Design review of a nanobody against R-phycoerythrin subunit beta

The target is R-phycoerythrin subunit beta (cpeB) from Prochlorococcus marinus subsp. pastoris, a member of the light-harvesting phycobiliprotein family.

Target sequence: MTVSKSNQILSNDRDLENISNKNIEDIKEFINTANSRLDAIDSITNNSHAIAADAVTAMICENQDSVNTKISLDTTNKMSVCLRDGEIILRIVSYLLISDDESVLSKNCLKDLKNTYLALGVPLKNAIRVFELMRDATISDLKSTVNSMKGEKEFLSDLISNTEFQFERIINLLR

Starting nanobody (VHH): QLQLVESGGGLVQPGGSLRLSCEASGFTFSSYTMTWYRQAPGKQRELVAFISTGGSTNYADSVKGRFTISRDNAKNTVYLQMNSLRPEDTAIYYCATYTWEGYTLFDYWGKGTPVTVSS

Predicted structure:
Amino acid sequence: MTVSKSNQILSNDRDLENISNKNIEDIKEFINTANSRLDAIDSITNNSHAIAADAVTAMICENQDSVNTKISLDTTNKMSVCLRDGEIILRIVSYLLISDDESVLSKNCLKDLKNTYLALGVPLKNAIRVFELMRDATISDLKSTVNSMKGEKEFLSDLISNTEFQFERIINLLR
Amino acid sequence: QLQLVESGGGLVQPGGSLRLSCEASGFTFSSYTMTWYRQAPGKQRELVAFISTGGSTNYADSVKGRFTISRDNAKNTVYLQMNSLRPEDTAIYYCATYTWEGYTLFDYWGKGTPVTVSS
């Protein structure tokens, strides 16, 4: 055993050097991919107000049908609720993308969201649309922050698929 | 005080291209969502595209793959590049903008630019 390994090591000096260099490059690429993934997810948290505000604005844009239509005070109050909850949802999605700790969905945050919106008079169809627009905006943000890395195509695809999955779970709470 | 001025509309043959511009003045452009709507005669106004403050874009299904919205914050201008135009794209195109001050929404609208797609 020991003699066999010693002879293999001595006969493979170039192979050991090449293997060592390849392992270092593999480690560097792994670290760069992990940093890029964390940076992309951190961007969602840092941009949470802008992403949520843009999604509520987009839903309003889709329902605007007159140049002279003014936003009512009641609509403004309802939009404030959707904006605040959107910011919270984006933080929850960011957490799920990092940890996959599903208990956050059942413990505190979103269990009764549908009943809360019904009680407040928030139209469920509009709230669902806001969260769909947040999903799309989040995916766009992820695409813009991911750098070119080894396996980048699969990394970005996996991140997008997980984001779509987490948003679908949250949206289903309102269905 | 805040103004939105659309330009670039006109008559074009089917399959052609136009680039619409909307120049904003009187505010900090980068903090506003910029939107294009259109309204054909006898129809309701419909969303065409918007671009968020963070640069995220969205398109109506009828224009996906053919239209591209973009913004140049240094020039306070939003663009709508319209390719592969069809007669059903004929409409008046409106630029609109929205911004949040805390939890209060403000909106502003341009006067529109006509686009006709006809052989």
């Amino acid at each position: 055993m020991t003699v066999s390994k010693s002879n293999q090591i001595l006969s493979n000096d170039r192979d050991l050097e090449n293997i060592s260099n390849k392992n270092i490059e593999d480690i560097k690429e792994f670290i760069n991919t992990a940093n890029s993934r964390l940076d992309a997810i951190d961007s969602i948290t840092n941009n949470s107000h802008a992403i949520a505000a843009d999604a509520v604005t987009a839903m309003i844009c889709e329902n605007q049908d007159s140049v002279n239509t003014k936003i009512s005070l009641d609509t403004t109050n309802k939009m404030s609720v959707c904006l605040r909850d959107g910011e919270i949802i984006l933080r929850i999605v960011s957490y799920l993308l990092i940890s996959d700790d599903e208990s956050v969905l059942s413990k505190n945050c979103l269990k009764d969201l549908k009943n809360t919106y019904l009680a407040l008079g928030v139209p469920l169809k509009n709230a669902i649309r806001v969260f769909e627009l947040m999903r799309d905006a989040t995916i766009s943000d992820l695409k813009s922050t991911v750098n070119s890395m080894k396996g980048e195509k699969e990394f970005l695809s996996d991140l997008i698929s997980n984001t779509e999955f987490q948003f679908e779970r949250i949206i289903n709470l309102l269905r | 005080q805040l103004q939105l001025v659309e330009s670039g509309g006109g008559l074009v043959q089917p399959g052609g291209s136009l680039r619409l511009s909307c120049e904003a003045s009187g505010f900090t452009f980068s903090s506003y969502t910029m939107t294009w709507y259109r309204q054909a005669p006898g129809k309701q106004r419909e969303l065409v595209a918007f671009i968020s403050t963070g640069g995220s874009t969205n398109y109506a299904d009828s224009v996906k793959g053919r239209f591209t919205i973009s913004r140049d914050n240094a020039k306070n201008t939003v663009y709508l590049q319209m390719n592969s135009l069809r007669p059903e794209d004929t409409a008046i195109y409106y630029c609109a903008t929205y911004t949040w001050e805390g939890y209060t929404l403000f909106d502003y609208w341009g006067k529109g630019t006509p686009v006709t797609v006809s052989s």

The modelled site on the target spans helical residues from H49 to E62, a loop from Q64 to I71, and further helical surface from T76 to E87 and at R129 and L133. Numbering is sequential along each chain and follows no antibody scheme. Every structure and binding effect here is inferred by computation, not observed. Mutations are always in the nanobody, and each round is compared with the baseline, the best design so far.

1. T35→G/Y98→H has a positive predicted effect and becomes the baseline. The starting nanobody cannot be placed reliably on the target, whereas this one can, with H98 in CDR3 resting against target V67. G35 in CDR1 makes no lasting contact, so any contribution is presumably indirect, perhaps by making room for neighboring side chains. This round does not separate the two mutations.

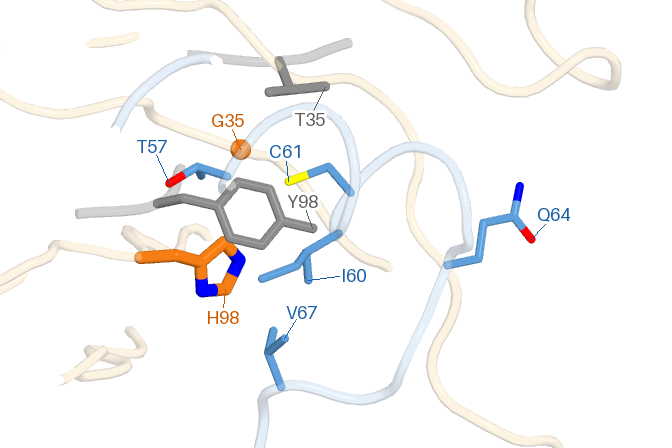
Y98→H and T35→G near target T57, C61, Q64 and V67, with old side chains in gray, new ones in orange and target residues in blue. These views use one predicted model apiece and draw its polar contacts as dashes; the text goes by what most predictions agree on, which may be fewer bonds.

2. For T33→A/H98→Y, predicted affinity is lower, and the baseline stays. T33 in CDR1 hydrogen-bonds to target D54 and lies against T57 in the baseline, while H98 meets target V67. After the mutations, no reliable binding arrangement emerges. Alanine cannot supply threonine's hydroxyl, a plausible cost, but position 98 changes too.

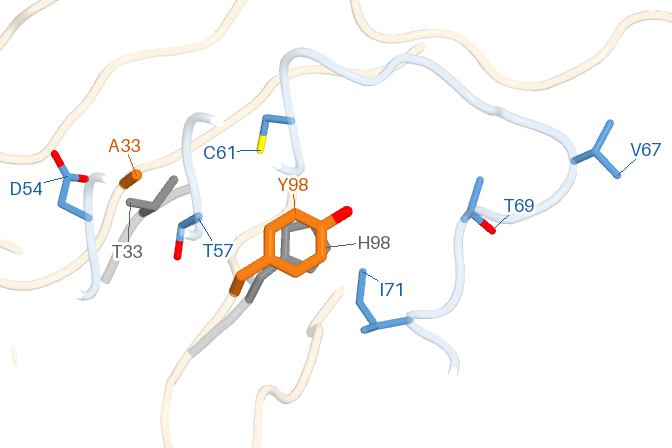
H98→Y and T33→A with target D54, T57, C61, V67, T69 and I71.

3. T53→H is predicted to boost binding and is carried forward. Threonine at this CDR2 position only grazes target D54. Histidine packs against it, hydrogen-bonds to it through the backbone, and reaches target D141 with another hydrogen bond, a reasonable fit for a longer donor among acidic residues. The framework also adjusts: Y37 trades target V67 for Q64 and T69, and L47 forms a main-chain hydrogen bond with target S66.

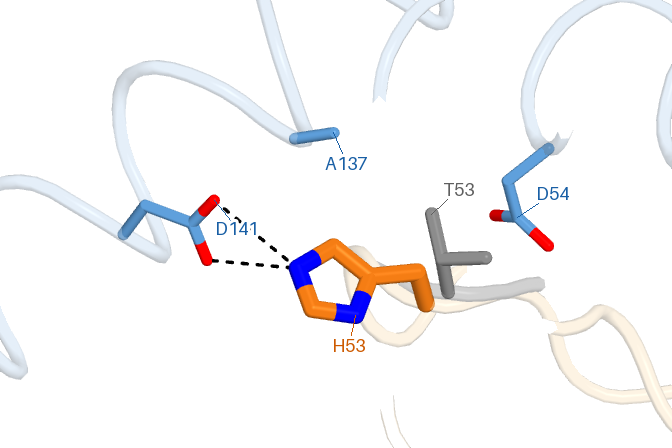
T53→H beside target D54, A137 and D141, with the old binder superimposed on the new pose.

4. S56→D/W100→S is computed to be strongly unfavorable and is dropped. W100 in CDR3 nestles among target A53, V56, T76, M79, S80 and L83 and hydrogen-bonds to T57. Serine merely brushes target H49, and the nanobody binds in a different orientation. In CDR2, D56 meets target C61, whereas S56 skims E62, R129 and L133. Losing the large indole is the likeliest cause, though it is not tested alone.

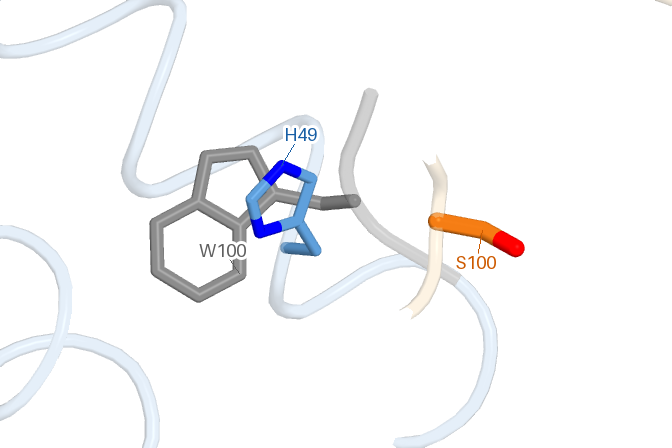
W100→S and target H49, with the old binder superimposed on the new pose.

5. The predicted effect of H53→T/N58→H/H98→Y is negative, so the baseline holds. T53 hydrogen-bonds to target D54 but loses D141. Y98 keeps target I71 but lacks histidine's contacts with T57. H58 in CDR2 sits more firmly against target E62 than asparagine does. Backbone hydrogen bonds from T33 to target D54 and from L47 to target S66 also disappear, so the losses may outweigh the added packing.

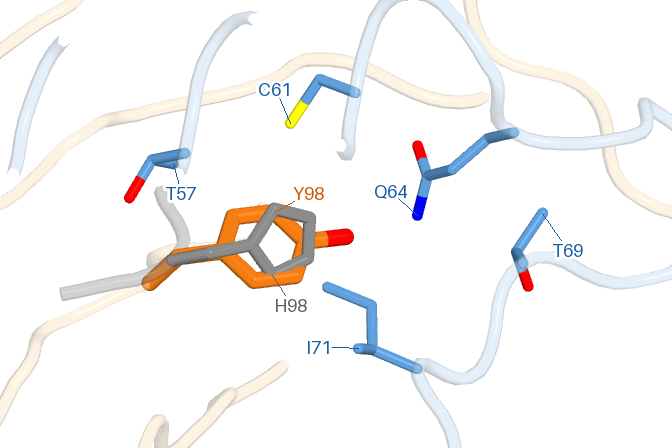
H98→Y among target T57, C61, Q64, T69 and I71.

6. H53→T/H98→Y/T104→R is predicted to diminish binding slightly and is not kept. T53 again holds target D54 without D141. This time Y98 packs against target C61, Q64 and I71 and hydrogen-bonds to Q64 and the T69 backbone. Position 104 in CDR3 has no persistent contact as either residue, but neighboring Y103 loses its packing with target E87, which may offset the gains.

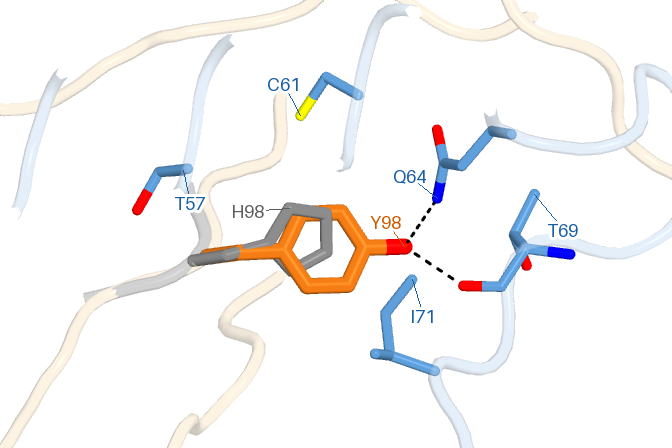
H98→Y alongside target T57, C61, Q64, T69 and I71.

7. With H53→T/S56→Y/H98→Y, predicted affinity is slightly higher, and all three enter the baseline. Where serine hardly reaches the target, Y56 packs against E62 and L133 and hydrogen-bonds to E62 and R129. T53 keeps target D54, and Y98 bonds to target Q64 and the T69 backbone. The previous two rounds share those reversions, which points to Y56 as the useful difference. A ring tipped with a hydroxyl seems to suit this mix of charged and hydrophobic residues.

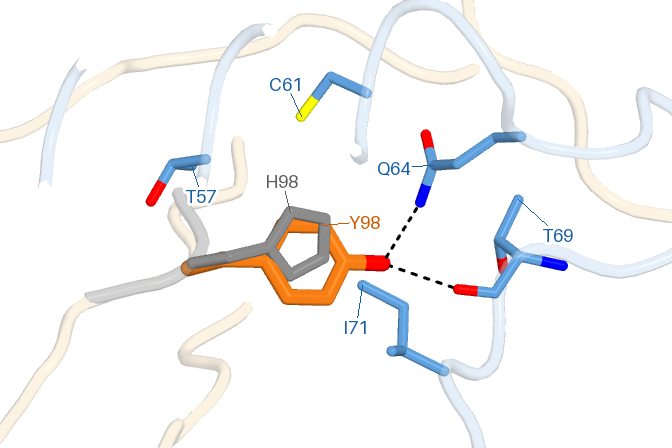
H98→Y with target T57, C61, Q64, T69 and I71.

8. G35→A/Y56→S has a large negative predicted effect and is discarded. Serine gives up tyrosine's contacts with target E62, R129 and L133. A35, like glycine, has no steady partner on the target, yet Y37 loses its hydrogen bond to target Q64, Y98 its bond to T69, and W100 its contact with M79. The added methyl may disturb the side chains around it.

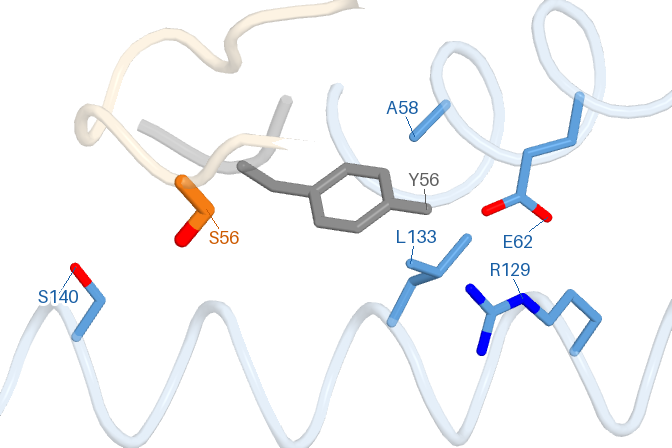
Y56→S near target A58, E62, R129, L133 and S140.

9. S30→D/Y56→S is computed to be unfavorable, leaving the baseline unchanged. Position 30 in CDR1 makes no lasting contact before or after, and S56 retains only a faint touch on target L133. This supports a role for Y56. The drop is smaller than in round 8, which suggests that A35 carries a cost of its own, although D30 clouds the comparison.

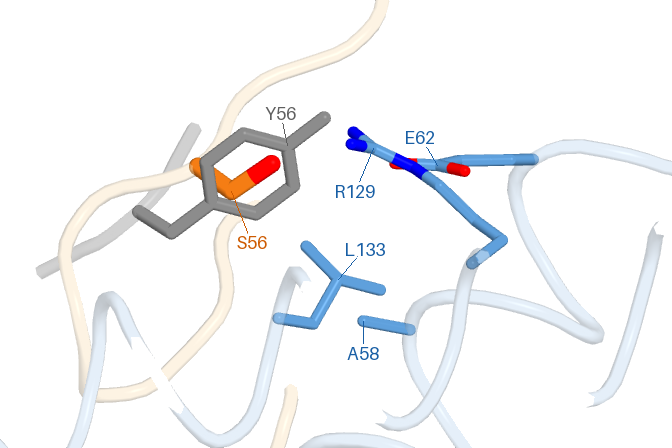
Y56→S beside target A58, E62, R129 and L133.

10. F27→S/S52→V is computed to be favorable, and both join the baseline. V52 in CDR2 packs against target D54, which serine only grazes. Nearby, the G54 backbone gains a hydrogen bond to target D54, N58 gains one to E62, and L47 meets C61, though some contacts lapse, including the T33 bond to D54. Valine may seat CDR2 more snugly. Position 27 in CDR1 has no steady contact either way, but an indirect contribution cannot be excluded.

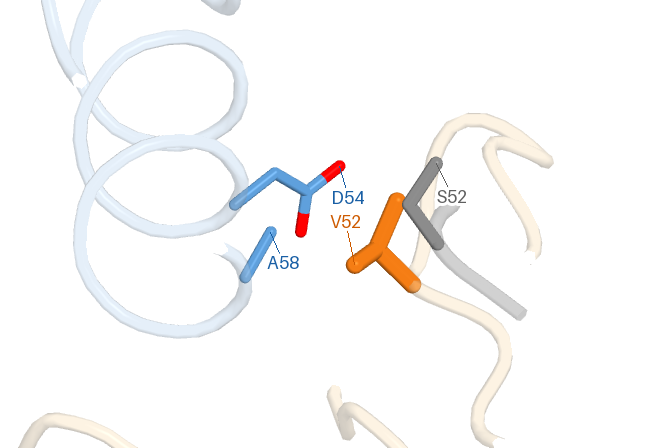
S52→V next to target D54 and A58.

11. Predicted affinity is much lower with F50→W, so phenylalanine stays. F50 in CDR2 lies on target A58, C61 and E62, while tryptophan covers T57, A58 and C61. Y32 gains contacts around target A53, but framework Y37, Q44 and R45 lose packing with the target loop. The larger ring probably fits poorly here and pushes the framework off that loop.

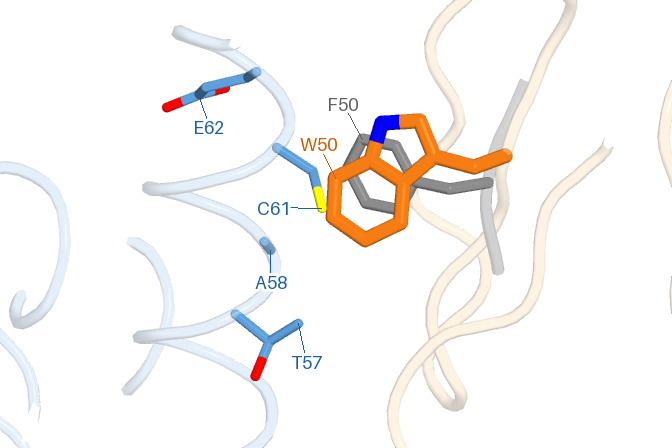
F50→W against target T57, A58, C61 and E62.

12. V52→T is predicted to diminish binding and is not adopted. Both residues pack against target D54, but with threonine, T53 and G54 lose hydrogen bonds to that aspartate and L47 leaves target C61. Because the side chains are similar in shape, the result suggests that a nonpolar one better positions CDR2, even beside an acidic residue.

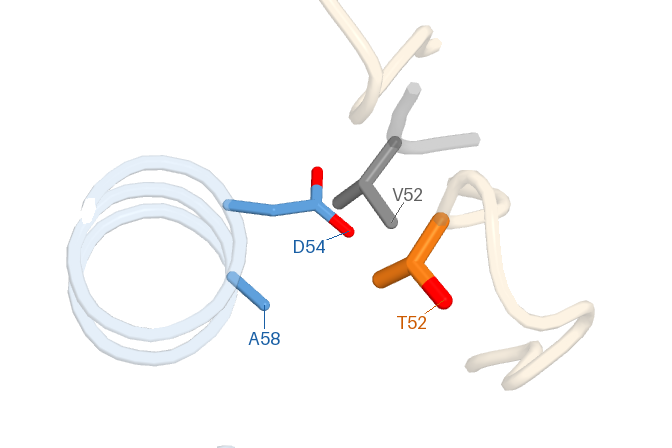
V52→T next to target D54 and A58.

13. For S27→F/V52→S/Y56→L, the predicted effect is negative, and the baseline stands. S52 only skims target D54 and A58, and the contacts that L47, G54 and N58 gain in round 10 vanish. L56 scarcely reaches target E62, R129 and L133 and cannot replace tyrosine's hydrogen bonds. Hydrophobicity alone seems insufficient there, though the two reversions could also explain the decline.

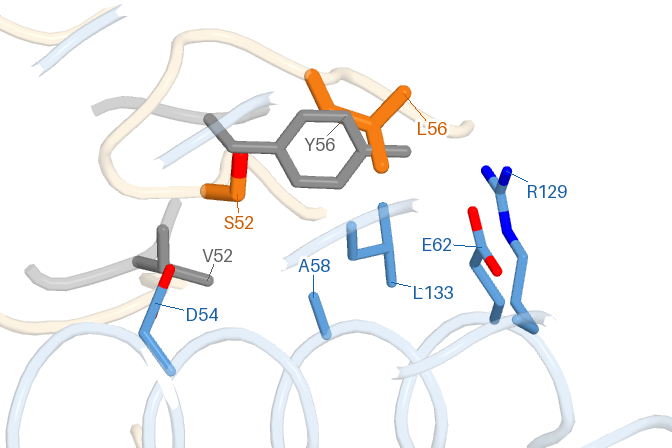
Y56→L and V52→S with target D54, A58, E62, R129 and L133.

14. L105→S lowers predicted affinity and is set aside. L105 in CDR3 rests against target I71. Serine instead hydrogen-bonds to target Q64 and the backbones of V67 and T69, while the nanobody shifts and its framework contacts with the loop rearrange. The new polar bonds apparently do not repay the lost hydrophobic packing.

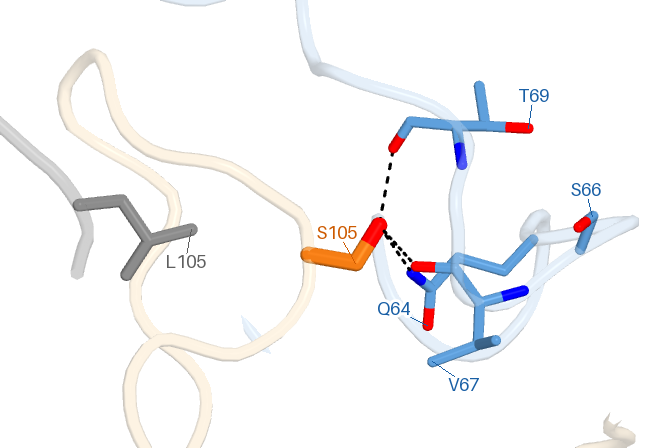
L105→S near target Q64, S66, V67 and T69, with the old binder superimposed on the new pose.

The best design is that of round 10, which differs from the start by F27→S/T35→G/S52→V/S56→Y. Its predicted binding is far better than that of the start, and its interface is modelled with confidence.

Final sequence: QLQLVESGGGLVQPGGSLRLSCEASGSTFSSYTMGWYRQAPGKQRELVAFIVTGGYTNYADSVKGRFTISRDNAKNTVYLQMNSLRPEDTAIYYCATYTWEGYTLFDYWGKGTPVTVSS

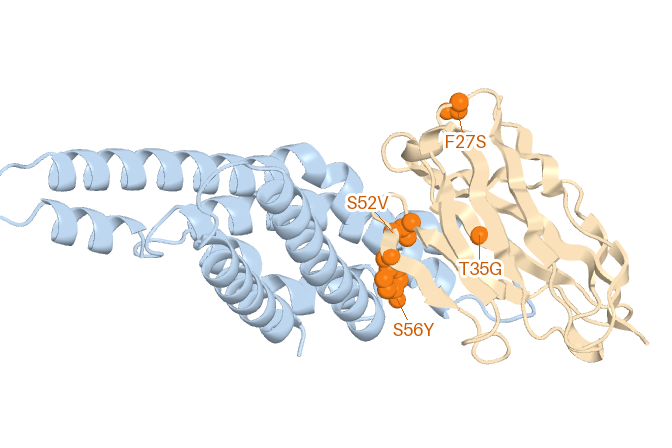
The whole final complex, with the target in pale blue, the binder in pale orange and the side chains that differ from the start as orange spheres.

The predictions favor a binder that grips both the helices and the loop of this target. In CDR3, that means a large aromatic, W100, between target V56 and L83, and a hydrophobic L105 beside Y98 on target I71. Y103 hydrogen-bonds to target E87, and D107 forms a salt bridge with target K70. In CDR2, they favor F50 over target C61, nonpolar V52 with the T53 and G54 hydrogen bonds around target D54, and Y56 bridging target E62 and R129. Framework Y37, Q44 and R45 hold the target loop.

The clearest predicted costs come from enlarging position 50 to tryptophan and from making 52 or 105 polar. Shrinking W100, Y56 or T33, or adding a side chain at G35, also looks unfavorable, although that evidence comes from combined mutations.